Interviewer: The target is an archaeal TATA-box-binding protein: MSKVKPIIQIENVVVSVTLNQSLDLMSVVKALPDTVEYEPEQFPGLIFRLKKPKTATLIFNSGRMVCTGAKSEDLAIKAVKRVIRELKRSGIVLIGKPEIKIQNIVASANMGGRIDLEKAVFTLGRTMYEPEQFPGLIYRMDDPKVVILLFASGKLVCTGAKREEEVKQAVYKLQKKLEEEGLITYG

The starting minibinder is: MLFKYLKKASEAKDEKEVEKVKSEIKKEYIKKSKDLEDAKEFQDNGIALATMLTLLRIVYEFFANQ

Predicted structure:
């Protein structure tokens, strides 16, 4: 069991919403002119911004939405529910129940030690490391199913998780493997 | 595509250079979105965009303080 605890931060939670109905985006912009940006000749999506939590939600006329910027699952769900409430206040009548899904959680972590990427590429399996192209080792973990960008500094990015617990599981699993194989050096 | 942009982020000297990379990615997704007819594909492209912009920021931050 490792004596060094990685520092893990949730950096972004991306949520999708499916309303299963067409939306009149021009009516939304008329109702909420200070909150939304909509230039359909430049981009087909309406941009709905919240200040707290600070988020941006892309809303398409199909009723599909993508919310980004929240730093936790709880805040992400609260943000999309707030956006839906504001759409209803703008005059949209919802036909059914919105389908809300956490699609991706991106996190960063610091393992607290330096990592021998040259050896790690052969030891971890399912890796790509071409330092002339990108200084990070790309590691595809199967369980939990995530992709990790691992750097020699001991810093990493974890993406592809759908629950915050999966981020913790992935980081701790990687730490254990690196320690067992003698690939990380603590200072 | 992913490596190209992440490499640029790791080499960026300041936030202005990162914003140029972000702008390139945004323009590419906007152009691609104009050709799409499938509503699910619009949504999926948006999820990918949000993810990529996040990865760029994190990678830049990792190297900017080194």
């Amino acid at each position: 069991m490792s004596k060094v605890k990685p520092i893990i931060q949730i950096e972004n939670v991306v949520v999708s919403v499916t309303l299963n109905q067409s939306l009149d985006l021009m009516s939304v912009v008329k109702a909420l002119p200070d909150t939304v940006e909509y230039e359909p000749e430049q981009f087909p999506g309406l941009i709905f911004r919240l200040k707290k939590p600070k988020t941006a939600t892309l809303i398409f006329n199909s009723g599909r939405m993508v919310c980004t910027g929240a730093k936790s699952e709880d805040l992400a769900i609260k943000a999309v529910k707030r956006v839906i409430r504001e759409l209803k206040r703008s005059g949209i009548v919802l036909i059914g129940k919105p389908e809300i899904k956490i699609q991706n959680i991106v996190a960063s972590a610091n393992m607290g030690g330096r990592i021998d990427l040259e050896k790690a590429v052969f030891t971890l399996g399912r890796t790509m490391y071409e330092p002339e192209q990108f200084p990070g080792l790309i590691y595809r973990m199967d369980d939990p199913k995530v992709v990790i960008l691992l750097f020699a500094s001991g810093k990493l990015v974890c993406t592809g998780a759908k629950r915050e617990e999966e981020v913790k599981q992935a980081v701790y699993k990687l730490q254990k493997k690196l320690e067992e194989e003698g690939l990380i050096t603590y200072g | 595509m992913l490596f190209k942009y992440l490499k640029k982020a790791s080499e960026a000297k300041d936030e202005k250079e990162v914003e140029k990379v972000k702008s390139e990615i945004k323009k590419e997704y906007i152009k691609k979105s104009k050709d799409l007819e499938d509503a699910k594909e619009f949504q999926d492209n948006g999820i990918a965009l949000a993810t990529m912009l996040t990865l760029l920021r994190i990678v830049y931050e990792f190297f900017a303080n080194q």

Every structure here is modelled, so each effect on binding is a prediction rather than a measurement.

Take Q43N with R57L, in the binder's third helix. Gln43 hydrogen-bonds to target Arg64 and the backbone of Val17 and Met65, while Arg57 forms a salt bridge with target Glu11, near the like-charged Lys71. Does this variant bind more tightly?

Designer: No, predicted binding is far weaker, and no reliable bound pose emerges. Asparagine may be too short for glutamine's hydrogen bonds, and leucine cannot form the salt bridge. The starting sequence remains the working design.

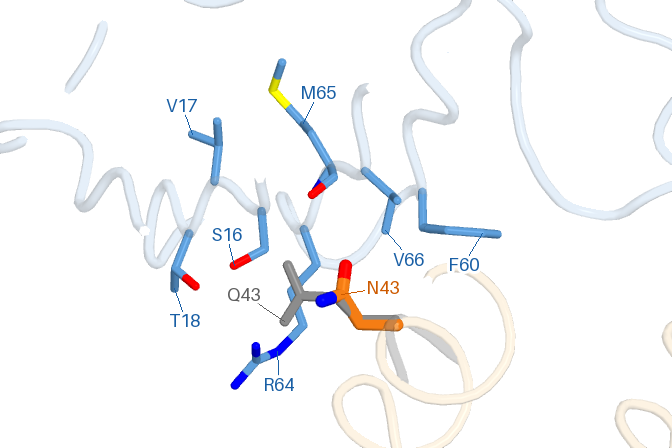
Q43N beside target Val17, Arg64 and Met65, with the old side chain gray, the new one orange and target residues blue. In every panel, a dashed line is a polar contact in that particular model; the text goes by what most predictions agree on, which may be fewer bonds.

Interviewer: Are F3K, K7R and L53M bad news? In the first helix, Phe3 rests on target Met128 and Ile138, and Lys7 meets target Gln133 and hydrogen-bonds to the Glu132 backbone. Binder Leu53 makes no lasting contact.

Designer: No, good news: predicted binding rises, and all three enter the working design. Lys3 keeps target Ile138 and gains a salt bridge with Glu130, Arg7 preserves lysine's contacts, and Met53 stays uninvolved. The new charge pair is a plausible cause, though it isn't isolated.

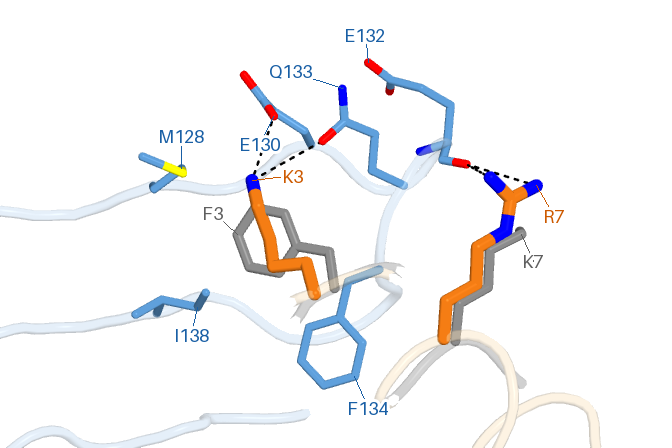
F3K and K7R with target Met128, Glu130, Glu132, Gln133 and Ile138.

Interviewer: Assume L6V and A39S are introduced. Binder Leu6 lies against target Phe134, and Ala39 grazes target Ser62 and Arg64. Is binding predicted to drop?

Designer: Yes, steeply, with no dependable pose to inspect. Valine may fall short of target Phe134, and both replacements favor a helix less than the originals.

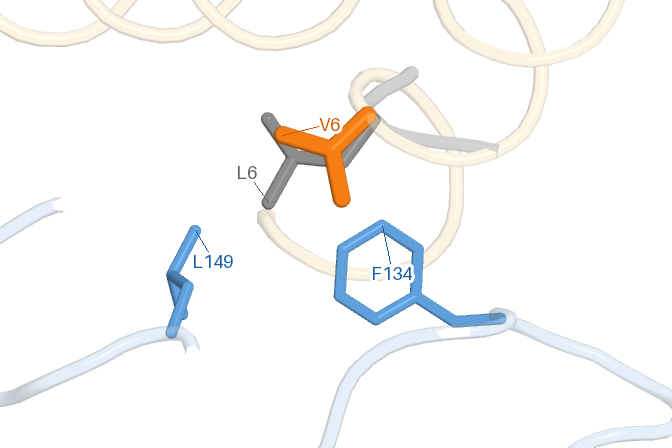
L6V near target Phe134 and Leu149.

Interviewer: Tell me plainly whether R7F with I58Y helps or harms. Binder Arg7 holds target Glu132 and Gln133, and Ile58 sits against target Glu11 and Val157.

Designer: It harms predicted binding severely, leaving the binder's placement uncertain. Phenylalanine has no side-chain hydrogen-bond donor, and tyrosine may be too bulky for isoleucine's space.

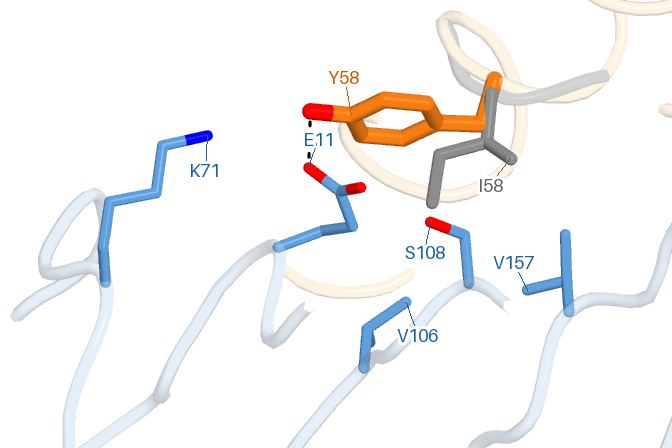
I58Y among target Glu11, Val106, Ser108 and Val157.

Interviewer: Do L6W, S33M and T54Y tighten binding? Leu6 touches target Phe134, Ser33 in the second helix brushes target Pro44, and Thr54 hydrogen-bonds to target Asn12 while leaning on Val106.

Designer: No, computed binding is much weaker, without a convincing pose. The two large rings may crowd the interface, and threonine's hydrogen bond is probably lost, but the mutations can't be judged separately.

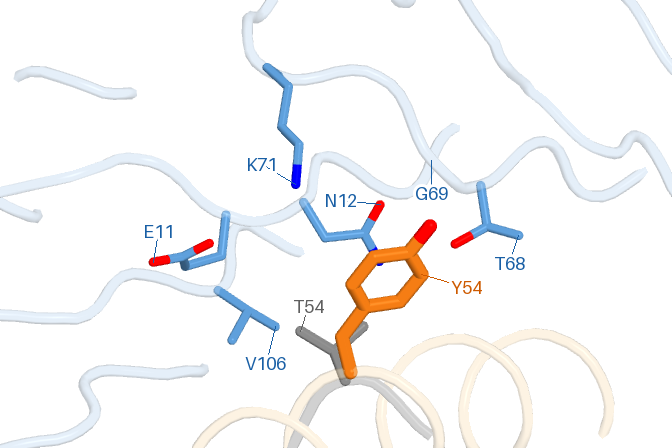
T54Y near target Asn12, Thr68 and Val106.

Interviewer: Real talk, are F42R, Q43E and I47V bad news? Phe42 covers target Pro44 and Phe60, Gln43 bonds to the target's backbone and Arg64, and Ile47 contacts target Val14, Val66 and Gln103.

Designer: Yes, predicted binding suffers. Arg42 keeps only target Phe60, while Val47 retains its partners. Glu43 gains a salt bridge with target Arg64 and a hydrogen bond to Ser16, but loses the backbone bonds. Those may matter more, since glutamine's amide can both donate and accept, whereas glutamate only accepts.

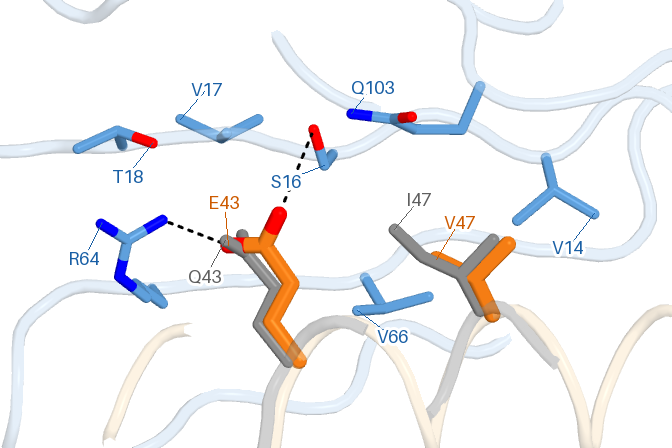
Q43E and I47V with target Val14, Ser16, Arg64, Val66 and Gln103.

Interviewer: Suppose A50L, I58L and F63W go in. Along the third helix, Ala50 meets target Val14 and Thr68, Ile58 meets target Glu11 and Val157, and Phe63 meets target Pro135 and Phe151. Is binding expected to fall?

Designer: Yes, a long way. Leu50 reaches target Leu58, Val66 and Thr68, and the other two keep their partners. In the first helix, Leu6 gains target Leu149, but Lys3 loses target Ile138 and Arg7 its backbone bond. Added bulk may be shifting the binder.

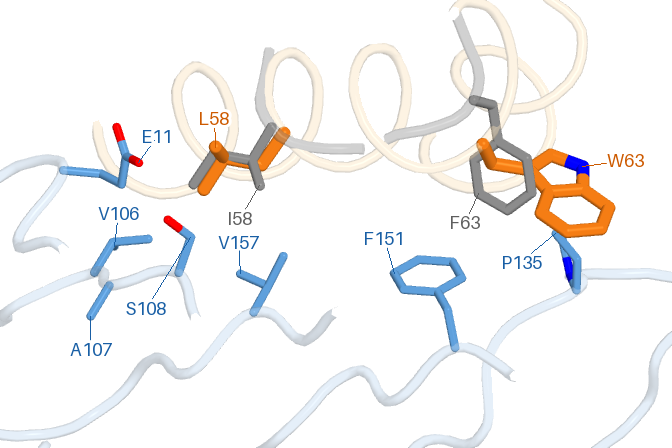
I58L and F63W with target Glu11, Pro135, Phe151 and Val157.

Interviewer: Does A50F with T51S help or harm? Ala50 still faces target Val14 and Thr68, and Thr51 hydrogen-bonds to target Asn104.

Designer: It helps predicted binding, and both mutations carry forward. Phe50 lies on target Leu58, Val66 and Thr68, Ser51 keeps the hydrogen bond, and binder Leu55 gains target Val157. Leucine at 50 reaches the same residues, so a flat ring may fit these strands better, though the accompanying mutations differ.

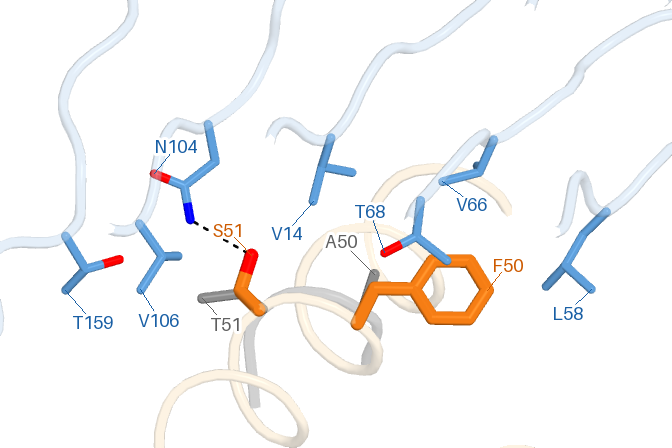
A50F and T51S with target Leu58, Val66, Thr68 and Asn104.

Interviewer: Does a variant with I30T, S33M and A39S bind more tightly? Ile30 rests on target Phe43, Ser33 on target Pro44, and Ala39 skims target Ser62 and Arg64.

Designer: No, it is predicted to bind far more weakly, and there is no trustworthy pose to explain why. A39S now appears in two such variants, which makes it a suspect, possibly through a less stable helix.

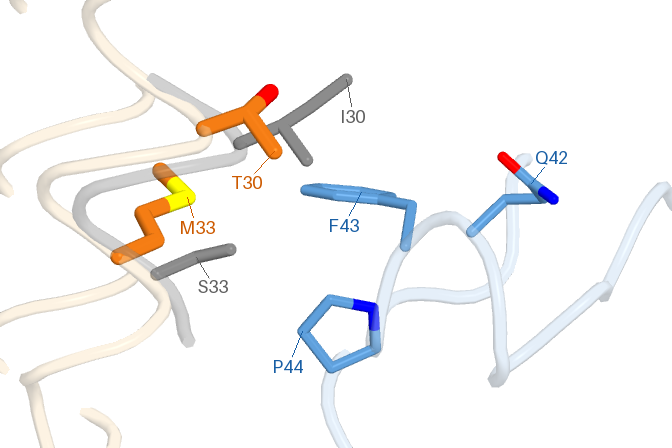
S33M and I30T near target Gln42, Phe43 and Pro44, with the variant laid onto the earlier design's pose.

Interviewer: Do S33F, Q43H and Q66A spell trouble? Ser33 touches target Pro44, Gln43 bonds to target Val17, Met65 and Arg64, and the terminal Gln66 hardly reaches target Lys155.

Designer: Yes, modelled binding suffers badly. Phe33 contacts target Phe43 and Phe60, and Ala66 has no steady partner. His43 keeps the backbone bonds but loses the hydrogen bond to target Arg64, while binder Ile47 leaves target Val66. The new rings may disturb how this end sits.

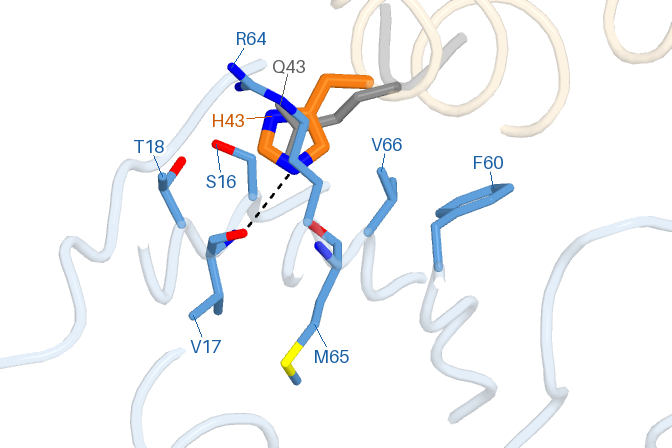
Q43H beside target Ser16, Val17, Arg64 and Met65.

Interviewer: Assume R7I and L55F. Binder Arg7 now simply rests on target Gln133, and Leu55 on target Val157 and Thr159. Does predicted binding drop?

Designer: Yes, sharply. Ile7 adds target Phe134 and Phe55 adds target Leu149. Binder Lys3 trades target Met128 for Gln133, Ser10 trades target Pro135 for Phe134, and Ser33 leaves target Pro44. The new contacts may come at the cost of the overall fit.

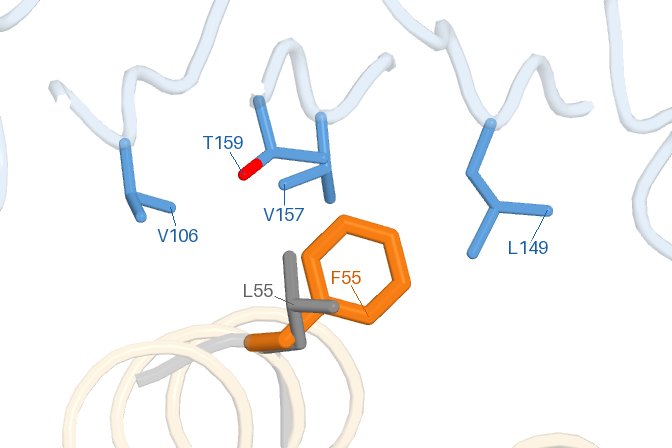
L55F among target Val106, Leu149, Val157 and Thr159.

Interviewer: Plainly, do S10V, I58L and F62I help or harm? Ser10 touches target Pro135, Ile58 target Glu11 and Val157, and Phe62 nestles among target Ser108, Phe151, Lys155, Leu156 and Val157.

Designer: They harm predicted binding. Val10 adds target Phe134 and binder Leu58 keeps its partners, but Ile62 holds only target Phe151 and Lys155, and Leu55 loses target Val157. Isoleucine probably underfills the ring's space.

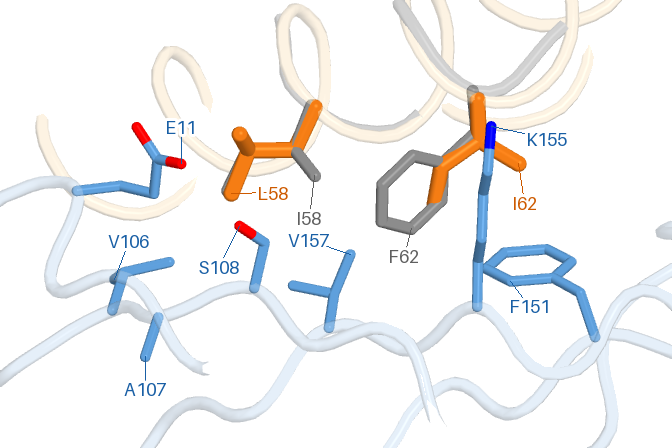
F62I and I58L with target Glu11, Ser108, Phe151, Lys155 and Val157.

Interviewer: Is binding tighter with Y29F, F50L and I58T? Tyr29 leans on target Phe43, Phe50 on target Leu58, Val66 and Thr68, and binder Ile58 on target Glu11 and Val157.

Designer: No, it is computed to be far weaker. Phe29 and Leu50 keep their partners, but Thr58 loses target Glu11 and Ser33 loses target Pro44. Smaller side chains at 50 and 58 may bury less nonpolar surface.

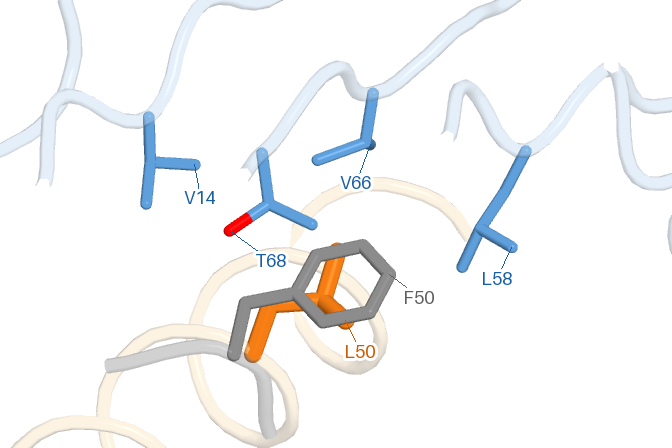
F50L over target Val14, Leu58, Val66 and Thr68.

Interviewer: Are F42K, M52L and L55I bad news? Binder Phe42 touches target Phe43, Pro44 and Phe60, Met52 has no regular partner, and Leu55 meets target Val157 and Thr159.

Designer: No, predicted binding improves, and all three join the working design. Lys42 keeps only target Phe60, Leu52 remains uninvolved, and Ile55 has leucine's partners. The contacts don't explain this gain.

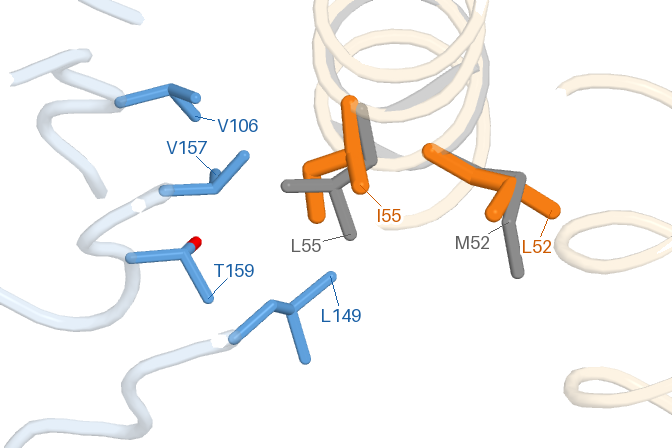
L55I and M52L with target Val106, Leu149, Val157 and Thr159.

Interviewer: Suppose the second helix takes S33M and K34N. Ser33 sits against target Pro44, and Lys34 just grazes target Glu41. Is binding predicted to drop?

Designer: No, it's predicted to rise, and both are kept. Met33 reaches target Phe43 and Phe60, Asn34 brushes target Gln42 and Pro44, and binder Tyr29 leaves target Phe43. Flexible methionine may suit that aromatic patch. S33M also appears in two variants that fare far worse, so any benefit seems to depend on its company.

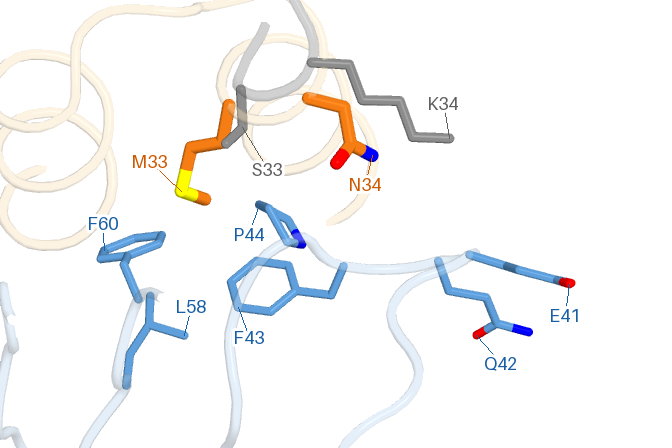
S33M and K34N with target Glu41, Gln42, Phe43, Pro44 and Phe60.

Interviewer: Tell me whether L6I, F50Y and S51N help or harm. Leu6 contacts target Phe134 and Leu149, Phe50 covers target Leu58, Val66 and Thr68, and Ser51 bonds to target Asn104.

Designer: They greatly harm expected binding. Ile6 and Tyr50 have no stable contacts, and Asn51 only skims target Val106. Binder Ser10, Lys42 and Ile58 also lose contacts. Extra polar bulk in the middle of the interface may displace the binder.

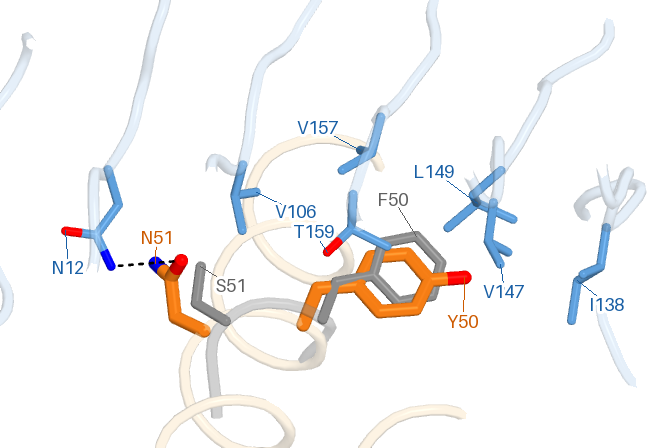
F50Y and S51N with target Asn12, Val106, Leu149 and Val157, the old binder laid onto the new pose.

Interviewer: Does I30T with F63M bind more tightly? Ile30 lies on target Phe43, and Phe63 on target Pro135 and Phe151.

Designer: No, predicted binding is essentially unchanged, so neither is kept. Both replacements retain their partners. Binder Arg7 gains a hydrogen bond to target Gln133, and Ser10 and Lys26 reach target Phe134 and Phe43, while Leu6 and Ile58 lose target Leu149 and Ser108. These shifts may cancel out.

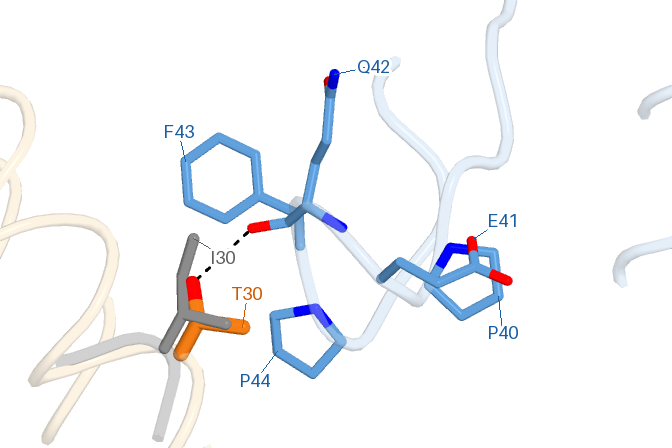
I30T near target Gln42, Phe43 and Pro44.

Interviewer: Which design comes out best overall?

Designer: The one carrying F3K, K7R, S33M, K34N, F42K, A50F, T51S, M52L, L53M and L55I, predicted to bind far better than the start: MLKKYLRKASEAKDEKEVEKVKSEIKKEYIKKMNDLEDAKEKQDNGIALFSLMTILRIVYEFFANQ

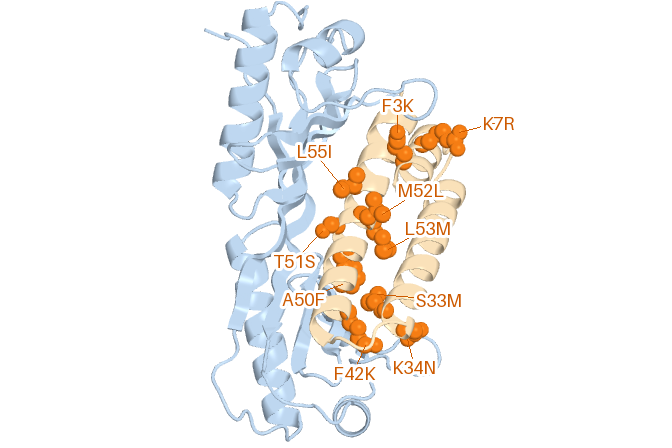
The final complex, with the target pale blue, the binder pale orange and side chains that differ from the start as orange spheres.

Interviewer: What does this target want from a binder?

Designer: The predictions favor a largely nonpolar helix face laid across the target's strands, though mutations come in groups, so each position's preference is an inference. That face has aromatic rings at binder 50, over target Leu58, Val66 and Thr68, and at 62, beside target Phe151 and Val157. Isoleucines at 47, 55 and 58 fill in along it, and 63 appears to accept phenylalanine or methionine.

The favored polar anchors are glutamine at binder 43 for the target's backbone and Arg64, and small hydroxyl side chains at 51 and 54 for target Asn104 and Asn12. On the flanks, they are joined by Lys3 near target Glu130, Leu6 on target Phe134, and Met33 against target Phe43 and Phe60.

The predictions disfavor variants that replace binder Leu6, Gln43 or Ile58, shrink Phe62, or put serine at 39, leucine or tyrosine at 50, or large rings at 54 or 55.